# Designing a nanobody against a T9SS type A sorting domain-containing protein

The target is a T9SS type A sorting domain-containing protein from an Ignavibacteria bacterium.

Target sequence: MRYDLPQDNFVTIRVYDILGKEVVTLVNENKEAGRYLVSFNAANFSSGIYFYTIQAGEYEHTRRMTMLK

Starting nanobody, numbered sequentially along the chain: EVQLVESGGGLVQPGGSLRLSCAASGFTIDDRNIAWFRQAPGKEREGVSGIITIIGRPYYADSVKGRFTISSDNAKNTVYLQMNSLRPEDTAVYYCARKRRVFNRSLDVEAVRYWGKGTLVTVSS

Predicted starting complex, target first:
């Protein structure tokens, strides 16, 4: 999973299942502006549809992701 | 500019029904958490209902379960609150709200990022 951070900010990235339950927090820290790659370790999670949120200051973005296998 | 504009408030008798609308602008509602809060005179603002639009999941305060139904129409960028079996204690200014987090079902005022202007609902004989 890739994201661009246009300016330094506190970044939170969380993953949710289709019931809206948080299953993991991937990022919860201050980060400098830049491009990032964040890994989601699927070994402990079922196949299916998940959602992730990226929060940074006033910015919030949510996307669907599909876990295969 | 984010805006939430409520409509549909009015005077209704006990046992009656009313449908509130919340028209959103400045963002699309299809991946948000939109909620209704209310504030009766002399009381704190309290959460009523919300909907996590990306999964289509409504949630309700215990006091309104079975009587109120929240829904969304993404094509119209609008959230609705159908209020049935209204009681005098439902009298309040009703506020539409966009919550800070998409996946949060709390009905605390601290969870709100943007507020609407409110629409008055009066339930009286």
């Amino acid at each position: 999973m890739r994201y661009d951070l246009p300016q330094d900010n506190f970044v939170t990235i969380r993953v949710y299942d289709i019931l809206g339950k948080e299953v993991v927090t991937l990022v919860n820290e201050n980060k400098e502006a830049g491009r990032y790659l964040v890994s989601f370790n699927a070994a402990n999670f079922s196949s299916g549809i998940y959602f992730y949120t990226i929060q940074a200051g006033e910015y919030e973005h949510t996307r669907r992701m599909t876990m295969l296998k | 500019e984010v805006q939430l504009v409520e409509s549909g408030g009015g005077l209704v008798q006990p046992g009656g029904s009313l449908r509130l609308s919340c028209a959103a602008s400045g963002f699309t509602i299809d991946d948000r958490n939109i909620a209704w809060f209310r504030q009766a005179p002399g009381k704190e603002r309290e959460g009523v209902s919300g909907i996590i639009t990306i999964i289509g999941r409504p949630y309700y305060a215990d006091s309104v379960k079975g009587r109120f139904t929240i829904s969304s129409d993404n094509a119209k960028n609008t959230v609705y609150l159908q209020m049935n079996s209204l009681r005098p204690e439902d009298t309040a200014v009703y506020y539409c709200a966009r919550k800070r987090r998409v996946f949060n079902r709390s009905l605390d005022v601290e969870a709100v990022r943007y507020w609407g202007k409110g629409t008055l609902v009066t339930v009286s004989s």

None of these binders was made or assayed; all structures and binding effects are computed predictions.

Trial 1. The first changes were Gly56→Arg and Arg57→Ile, in the binder's CDR2. The starting design had no reliable docked position, so neither old residue had an assignable partner. The predicted effect was positive, and the variant became the template, the best design so far. Ile57 lay against target Leu19, while Arg56 found no stable partner. Pairing two aliphatic side chains plausibly helped, although the changes were not tested separately.

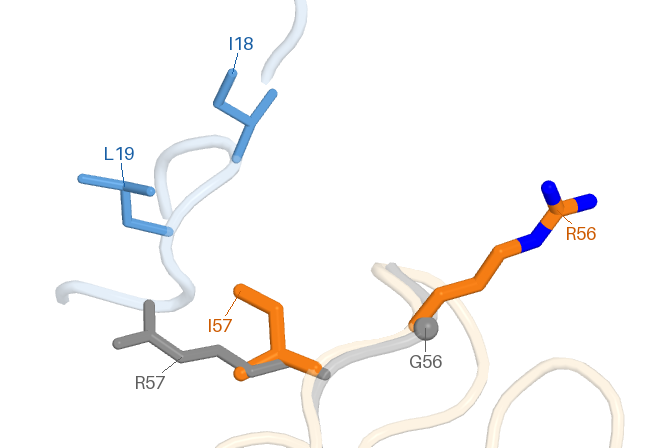
Arg57→Ile and Gly56→Arg near target Ile18 and Leu19, with old side chains in gray, new ones in orange and target residues in blue. Only one of the repeated predictions is pictured each time, with dashes for its possible hydrogen bonds; a bond that most other predictions lack is treated as absent in the text.

Trial 2. Val102→Asp and Asp108→Ser altered CDR3. Val102 made a backbone hydrogen bond to target Glu60, and Asp108 had no consistent contact. The pair was predicted to be strongly deleterious and was dropped. The binder could no longer be placed with confidence, leaving no contacts to show which change was responsible.

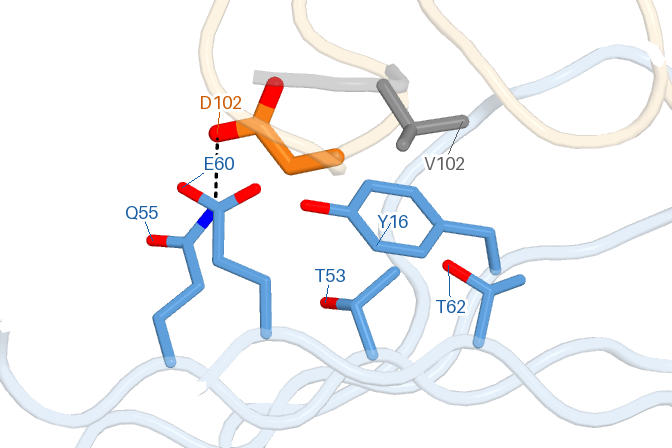
Val102→Asp with target Tyr16, Thr53, Gln55, Glu60 and Thr62.

Trial 3. Asp31→Pro and Arg32→Thr in CDR1 were combined with Arg101→Tyr in CDR3. Asp31 grazed target Thr62, Arg32 grazed target Glu60, and Arg101 sat near the like charge of target Arg14. The predicted effect was neutral, so the template stayed. Pro31 rested on Thr62, Thr32 had no lasting contact, and Tyr101 lay against target Gln55 and Glu60. Any benefit from relieving the repulsion was apparently small or offset.

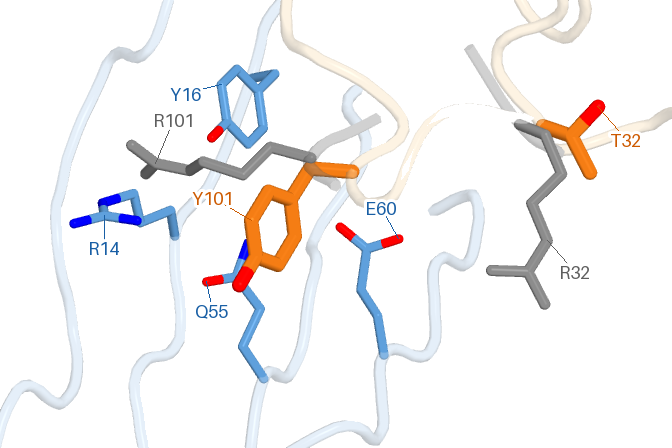
Arg101→Tyr and Arg32→Thr with target Arg14, Tyr16, Gln55 and Glu60.

Trial 4. Asp31→Thr was paired with Val102→Asp. The old residues offered a light touch on target Thr62 and a backbone hydrogen bond to target Glu60, respectively. The predicted effect was strongly positive, and this became the template. Thr31 still only brushed Thr62. Asp102 kept the backbone bond, packed against Glu60 and Thr62, and hydrogen-bonded to Thr62, despite the nearby negative charge of Glu60. Three binder arginines also gained bonds: Arg32 to the Glu60 backbone, Arg100 to target Glu58 through a salt bridge, and Arg101 to target Tyr16. Asp102 may have helped seat the loop, but trial 2 contained the same change, so its value seems to depend on position 31, position 108 or both.

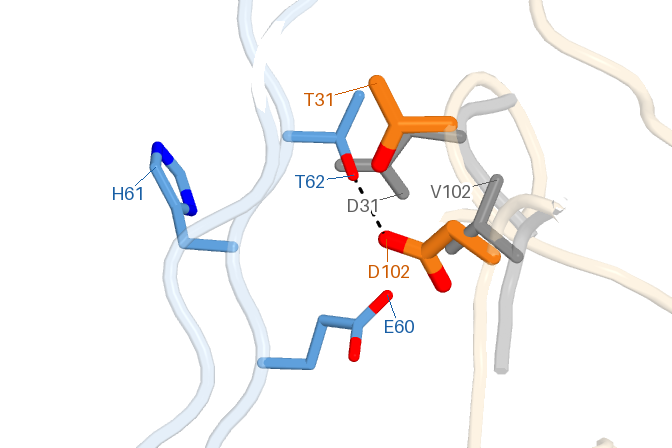
Val102→Asp and Asp31→Thr beside target Glu60, His61 and Thr62.

Trial 5. The changes were Arg32→Ile, Arg105→Glu and Arg113→Pro. Binder Arg32 and Arg105 hydrogen-bonded to the backbones of target Glu60 and Leu19, respectively, and Arg113 lay against target Glu58 in a salt bridge. The set was predicted to be highly deleterious and was rejected. No dependable binding geometry remained. Removing three positive charges and adding a negative one probably suited the target's acidic Glu58 and Glu60 poorly.

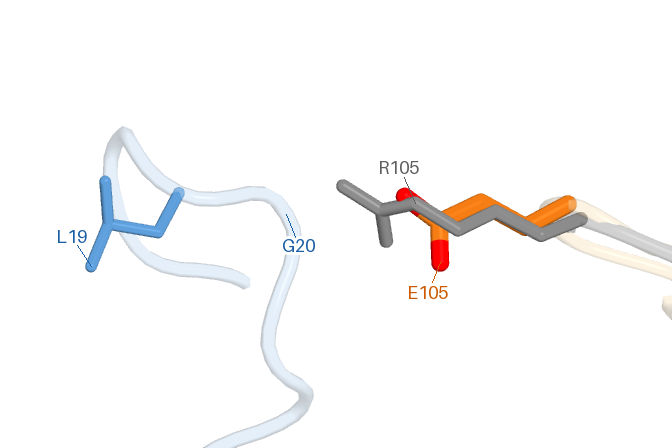
Arg105→Glu, overlaid on the template's pose, near target Leu19 and Gly20.

Trial 6. Arg32→His came with Ile55→Asn in CDR2. Arg32 bonded to the backbone of target Glu60, and Ile55 nestled against target Ile18 and Phe51. The predicted effect was strongly negative, and the template was kept. The model gave no trustworthy complex. Histidine may be too short to replace arginine here, and a polar amide is a poor match for two hydrophobic partners.

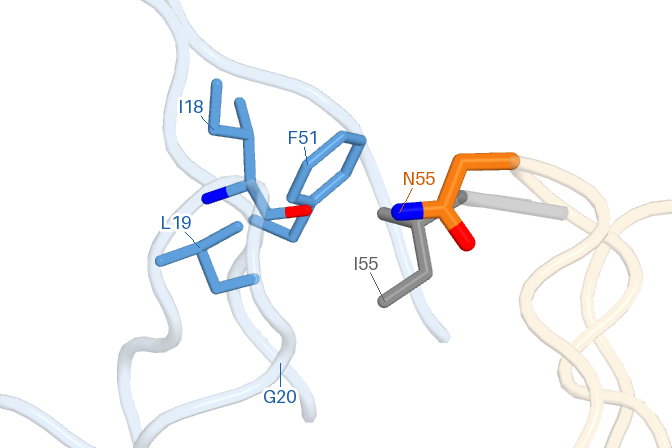
Ile55→Asn, overlaid on the template's pose, with target Ile18, Leu19, Gly20 and Phe51.

Trial 7. Thr31→Ala and Ile54→Val each shortened a binder side chain. Thr31 skimmed target Thr62, and Ile54 rested on target Phe51. This pair was predicted to be deleterious and was not retained. Both contacts persisted, so they do not explain the decline, though valine may cover the aromatic ring less fully.

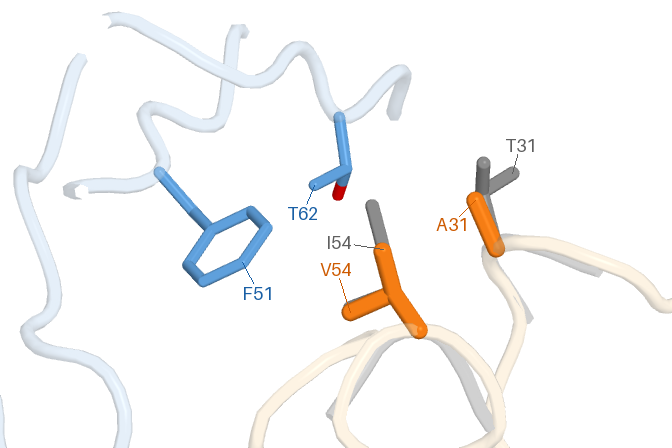
Ile54→Val and Thr31→Ala with target Phe51 and Thr62.

Trial 8. Ile55→Leu was tried with Asp102→Val. Ile55 contacted target Ile18 and Phe51, while Asp102 packed against and hydrogen-bonded to target Glu60 and Thr62. A large negative effect was predicted, leaving the template unchanged. Leu55 kept both partners, but Val102 made only glancing contact. Binder Arg32 exchanged its bond to the Glu60 backbone for a salt bridge with that residue, and Arg100 lost its bridge to target Glu58. The disrupted polar network points toward position 102, without clearing leucine.

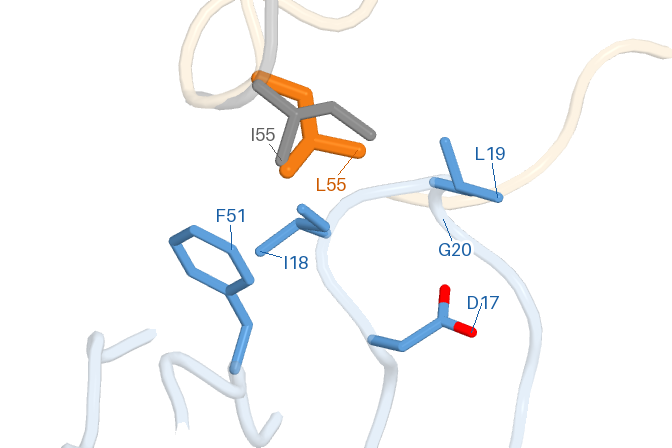
Ile55→Leu among target Asp17, Ile18, Leu19, Gly20 and Phe51.

Trial 9. Arg32→Asp and Arg100→Tyr replaced the binder residues bonded to the backbone of target Glu60 and the carboxylate of target Glu58. They were predicted to be severely deleterious and were discarded. The binder had no credible docked position. Tyrosine cannot form a salt bridge, and aspartate likely added repulsion near Glu60.

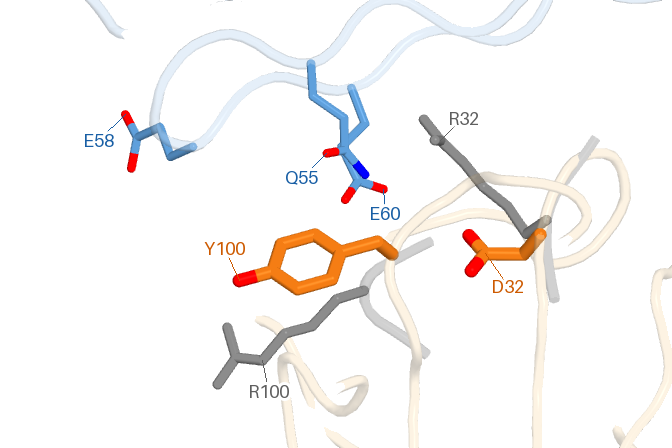
Arg100→Tyr and Arg32→Asp with target Gln55, Glu58 and Glu60.

Trial 10. Thr53→Val in the binder's CDR2 joined Asn104→Asp and Arg105→Phe in CDR3. Only Arg105 had a steady contact, its hydrogen bond to the backbone of target Leu19. The changes were predicted to be beneficial, and all three entered the template. Phe105 lay on target Gly20, Val53 and Asp104 remained without partners, and binder Phe103 lost contact with target Thr62. Glycine leaves the backbone exposed for a flat ring to cover, which may explain the gain, although the other two changes could have influenced loop shape.

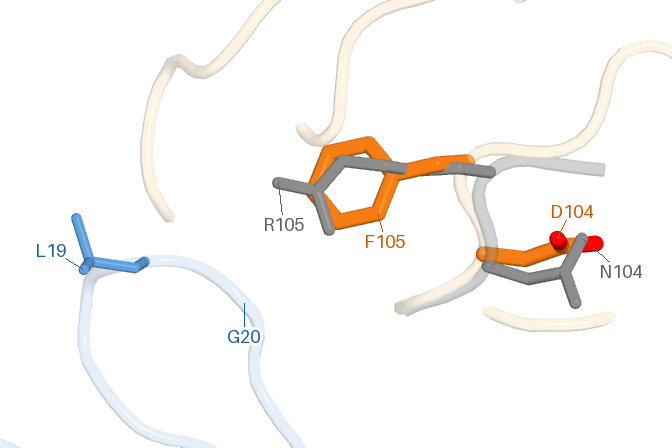
Arg105→Phe and Asn104→Asp near target Leu19 and Gly20.

Trial 11. Asp102→Val and Phe105→Arg restored two starting residues. Asp102 engaged target Glu60 and Thr62, and Phe105 covered target Gly20. The predicted effect was sharply negative, and the template stood. Val102 retained only the backbone bond to Glu60, and Arg105 again bonded to the backbone of target Leu19. Binder Arg32 and Arg113 lost their bonds to the backbones of target Glu60 and Glu58, respectively. As in trial 8, neighbouring bonds went when Asp102 did, suggesting that it supports them.

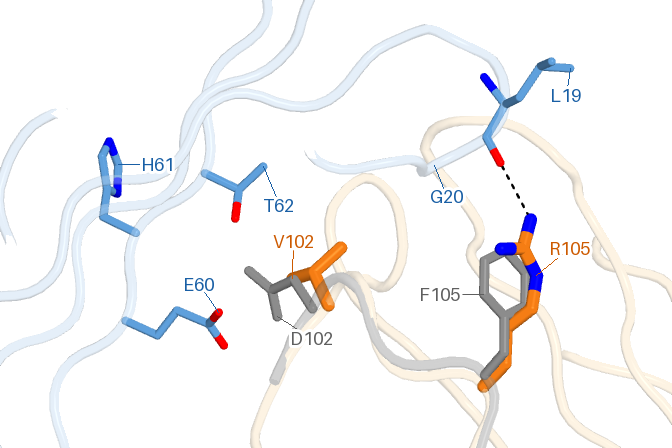
Asp102→Val and Phe105→Arg with target Leu19, Gly20, Glu60, His61 and Thr62.

Trial 12. Ile55→Phe and Asp102→Arg enlarged the binder residues facing target Ile18 and Phe51, and target Glu60 and Thr62, respectively. The combination was predicted to be very deleterious and was set aside. No convincing complex emerged. Although arginine complements Glu60 in charge, either new side chain may have been too bulky.

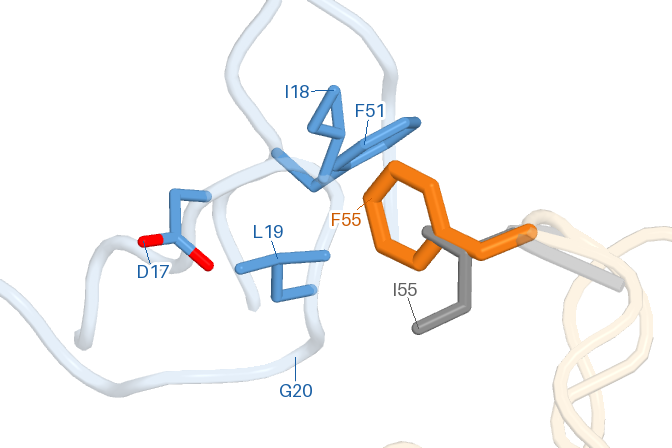
Ile55→Phe, overlaid on the template's pose, with target Ile18, Leu19 and Phe51.

Trial 13. Ile54→Leu accompanied Arg101→His. Ile54 touched target Phe51; Arg101, still near target Arg14, now packed against and hydrogen-bonded to target Gln55. The predicted effect was strongly negative, so neither was adopted. Leu54 stayed on Phe51, and His101 stayed against Gln55 but bonded to target Glu60 instead. Binder Ile55 lost contact with target Ile18, and Arg100 lost its salt bridge to target Glu58. Altered side-chain shapes may have displaced these neighbours in both loops.

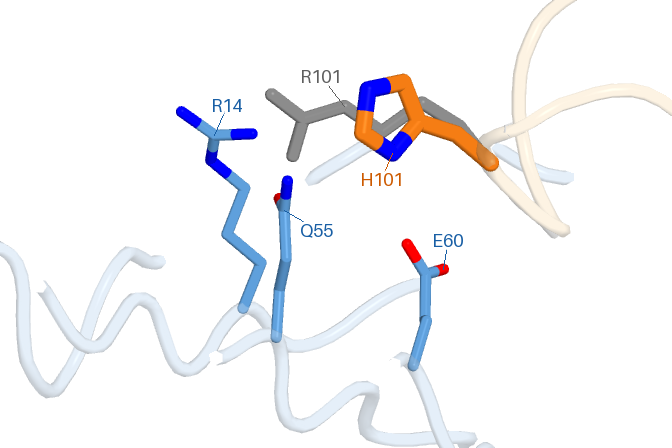
Arg101→His with target Arg14, Gln55 and Glu60.

Trial 14. Asp102→Lys and Phe103→Ile changed adjacent CDR3 residues. Asp102 bonded to target Glu60 and Thr62, and Phe103 spanned target Tyr16, Gly20, Phe51 and Thr53. They were predicted to be highly deleterious and went no further. The binder's placement became uncertain. Isoleucine probably cannot cover the same breadth as a ring, and lysine may fit poorly where a short side chain had been.

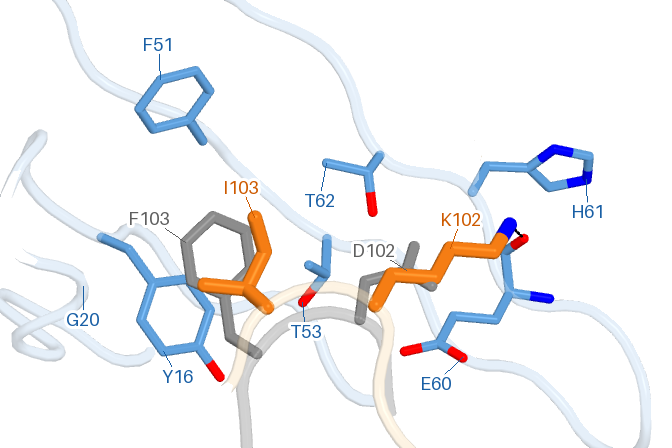
Phe103→Ile and Asp102→Lys with target Tyr16, Gly20, Phe51, Thr53, Glu60 and Thr62.

Trial 15. Arg32→Ser and Asp102→Pro replaced two binder residues that hydrogen-bonded to target Glu60, the latter also to target Thr62. The predicted effect was negative by a wide margin, and the template remained. Ser32 had no regular partner, and Pro102 leaned on target Thr53 and Glu60 without hydrogen bonds, consistent with its lack of a backbone NH or polar side chain. Binder Thr31 settled onto Thr62, and Arg98 formed a salt bridge with Glu60. Arg100 traded its bridge to target Glu58 for a backbone bond to target Gln55, which Arg101 no longer bonded. The new contacts apparently could not replace the old network.

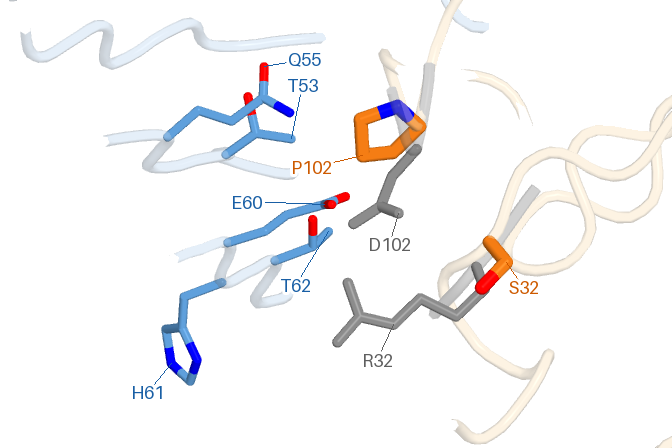
Asp102→Pro and Arg32→Ser with target Thr53, Gln55, Glu60, His61 and Thr62.

Trial 16. The changes were Ile55→Met and Phe103→Asp. Ile55 lay against target Ile18 and Phe51, and Phe103 against target Tyr16, Gly20, Phe51 and Thr53. The pair was predicted to be strongly deleterious and was not carried forward. No reliable pose was found. Burying a carboxylate on this largely nonpolar surface is the likelier cause, though methionine may have contributed.

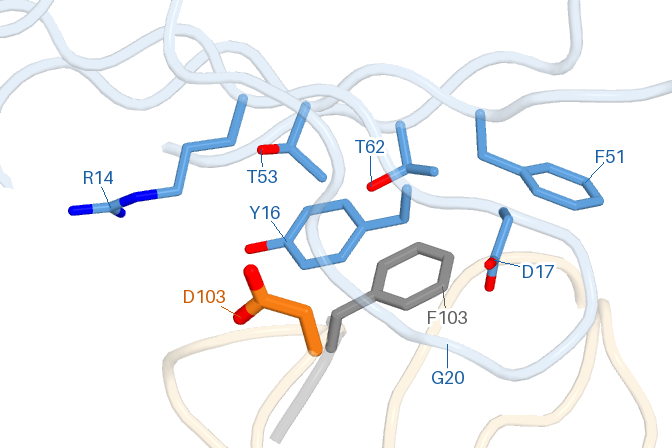
Phe103→Asp, overlaid on the template's pose, with target Tyr16, Gly20, Phe51 and Thr53.

Trial 17. Thr31→Ile was combined with Asp102→His. Thr31 lightly touched target Thr62, and Asp102 bonded to it and to target Glu60. The predicted effect was strongly negative, and the template was retained. Ile31 brushed target His61 and Thr62. His102 preserved both hydrogen bonds and packed against Glu60 and His61, and binder Phe103 regained contact with Thr62, but Arg32 lost its bond to the Glu60 backbone. The contacts explain so large a decline only partly; aspartate's charge or compactness may matter beyond its own bonds.

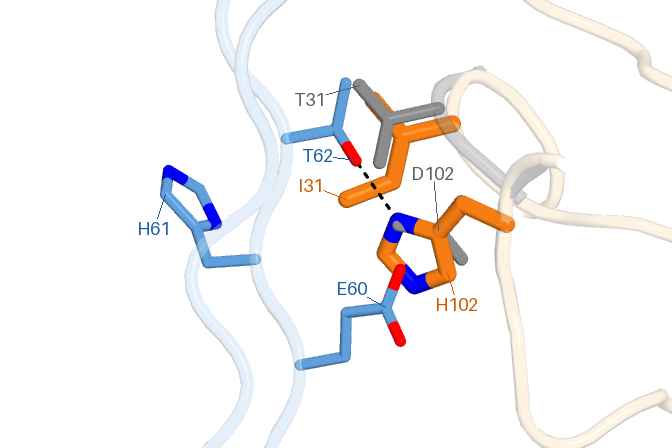
Asp102→His and Thr31→Ile beside target Glu60, His61 and Thr62.

The best design came from trial 10. It carried Asp31→Thr, Thr53→Val, Gly56→Arg, Arg57→Ile, Val102→Asp, Asn104→Asp and Arg105→Phe, had a confidently modelled interface, and was predicted to bind far better than the starting nanobody.

Final sequence: EVQLVESGGGLVQPGGSLRLSCAASGFTIDTRNIAWFRQAPGKEREGVSGIIVIIRIPYYADSVKGRFTISSDNAKNTVYLQMNSLRPEDTAVYYCARKRRDFDFSLDVEAVRYWGKGTLVTVSS

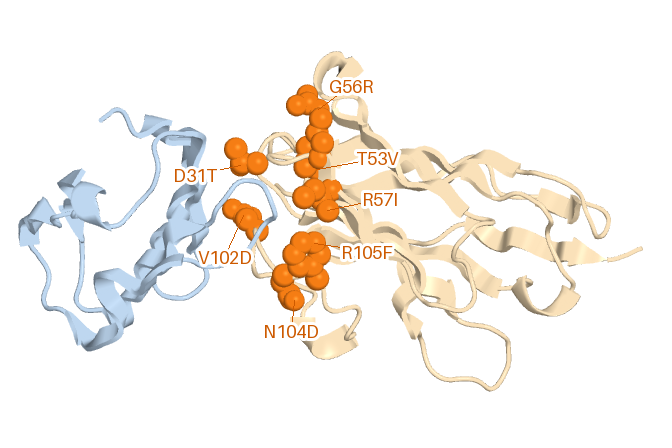
The final complex, with the target in pale blue, the binder in pale orange and side chains that differ from the start as orange spheres.

The predictions favor a binder that serves two regions of this target. The largely hydrophobic region takes isoleucines at binder positions 54, 55 and 57 against target Phe51, Ile18 and Leu19, Phe103 across target Tyr16, Gly20, Phe51 and Thr53, and Phe105 over Gly20. The polar region takes arginines at binder positions 100 and 113 for target Glu58, at 32 for the Glu60 backbone and at 101 for Gln55. Alongside them, a compact Asp102, in a design that also has Thr31 and Asp108, hydrogen-bonds to target Glu60 and Thr62.

The predictions argue against placing polar or charged groups at binder positions 55 and 103, reshaping Ile54 or Ile55, stripping the arginines that face the glutamates, or replacing Asp102, even with a positive residue that looks better matched to Glu60. Because every trial combined changes, these preferences are inferences from groups of substitutions.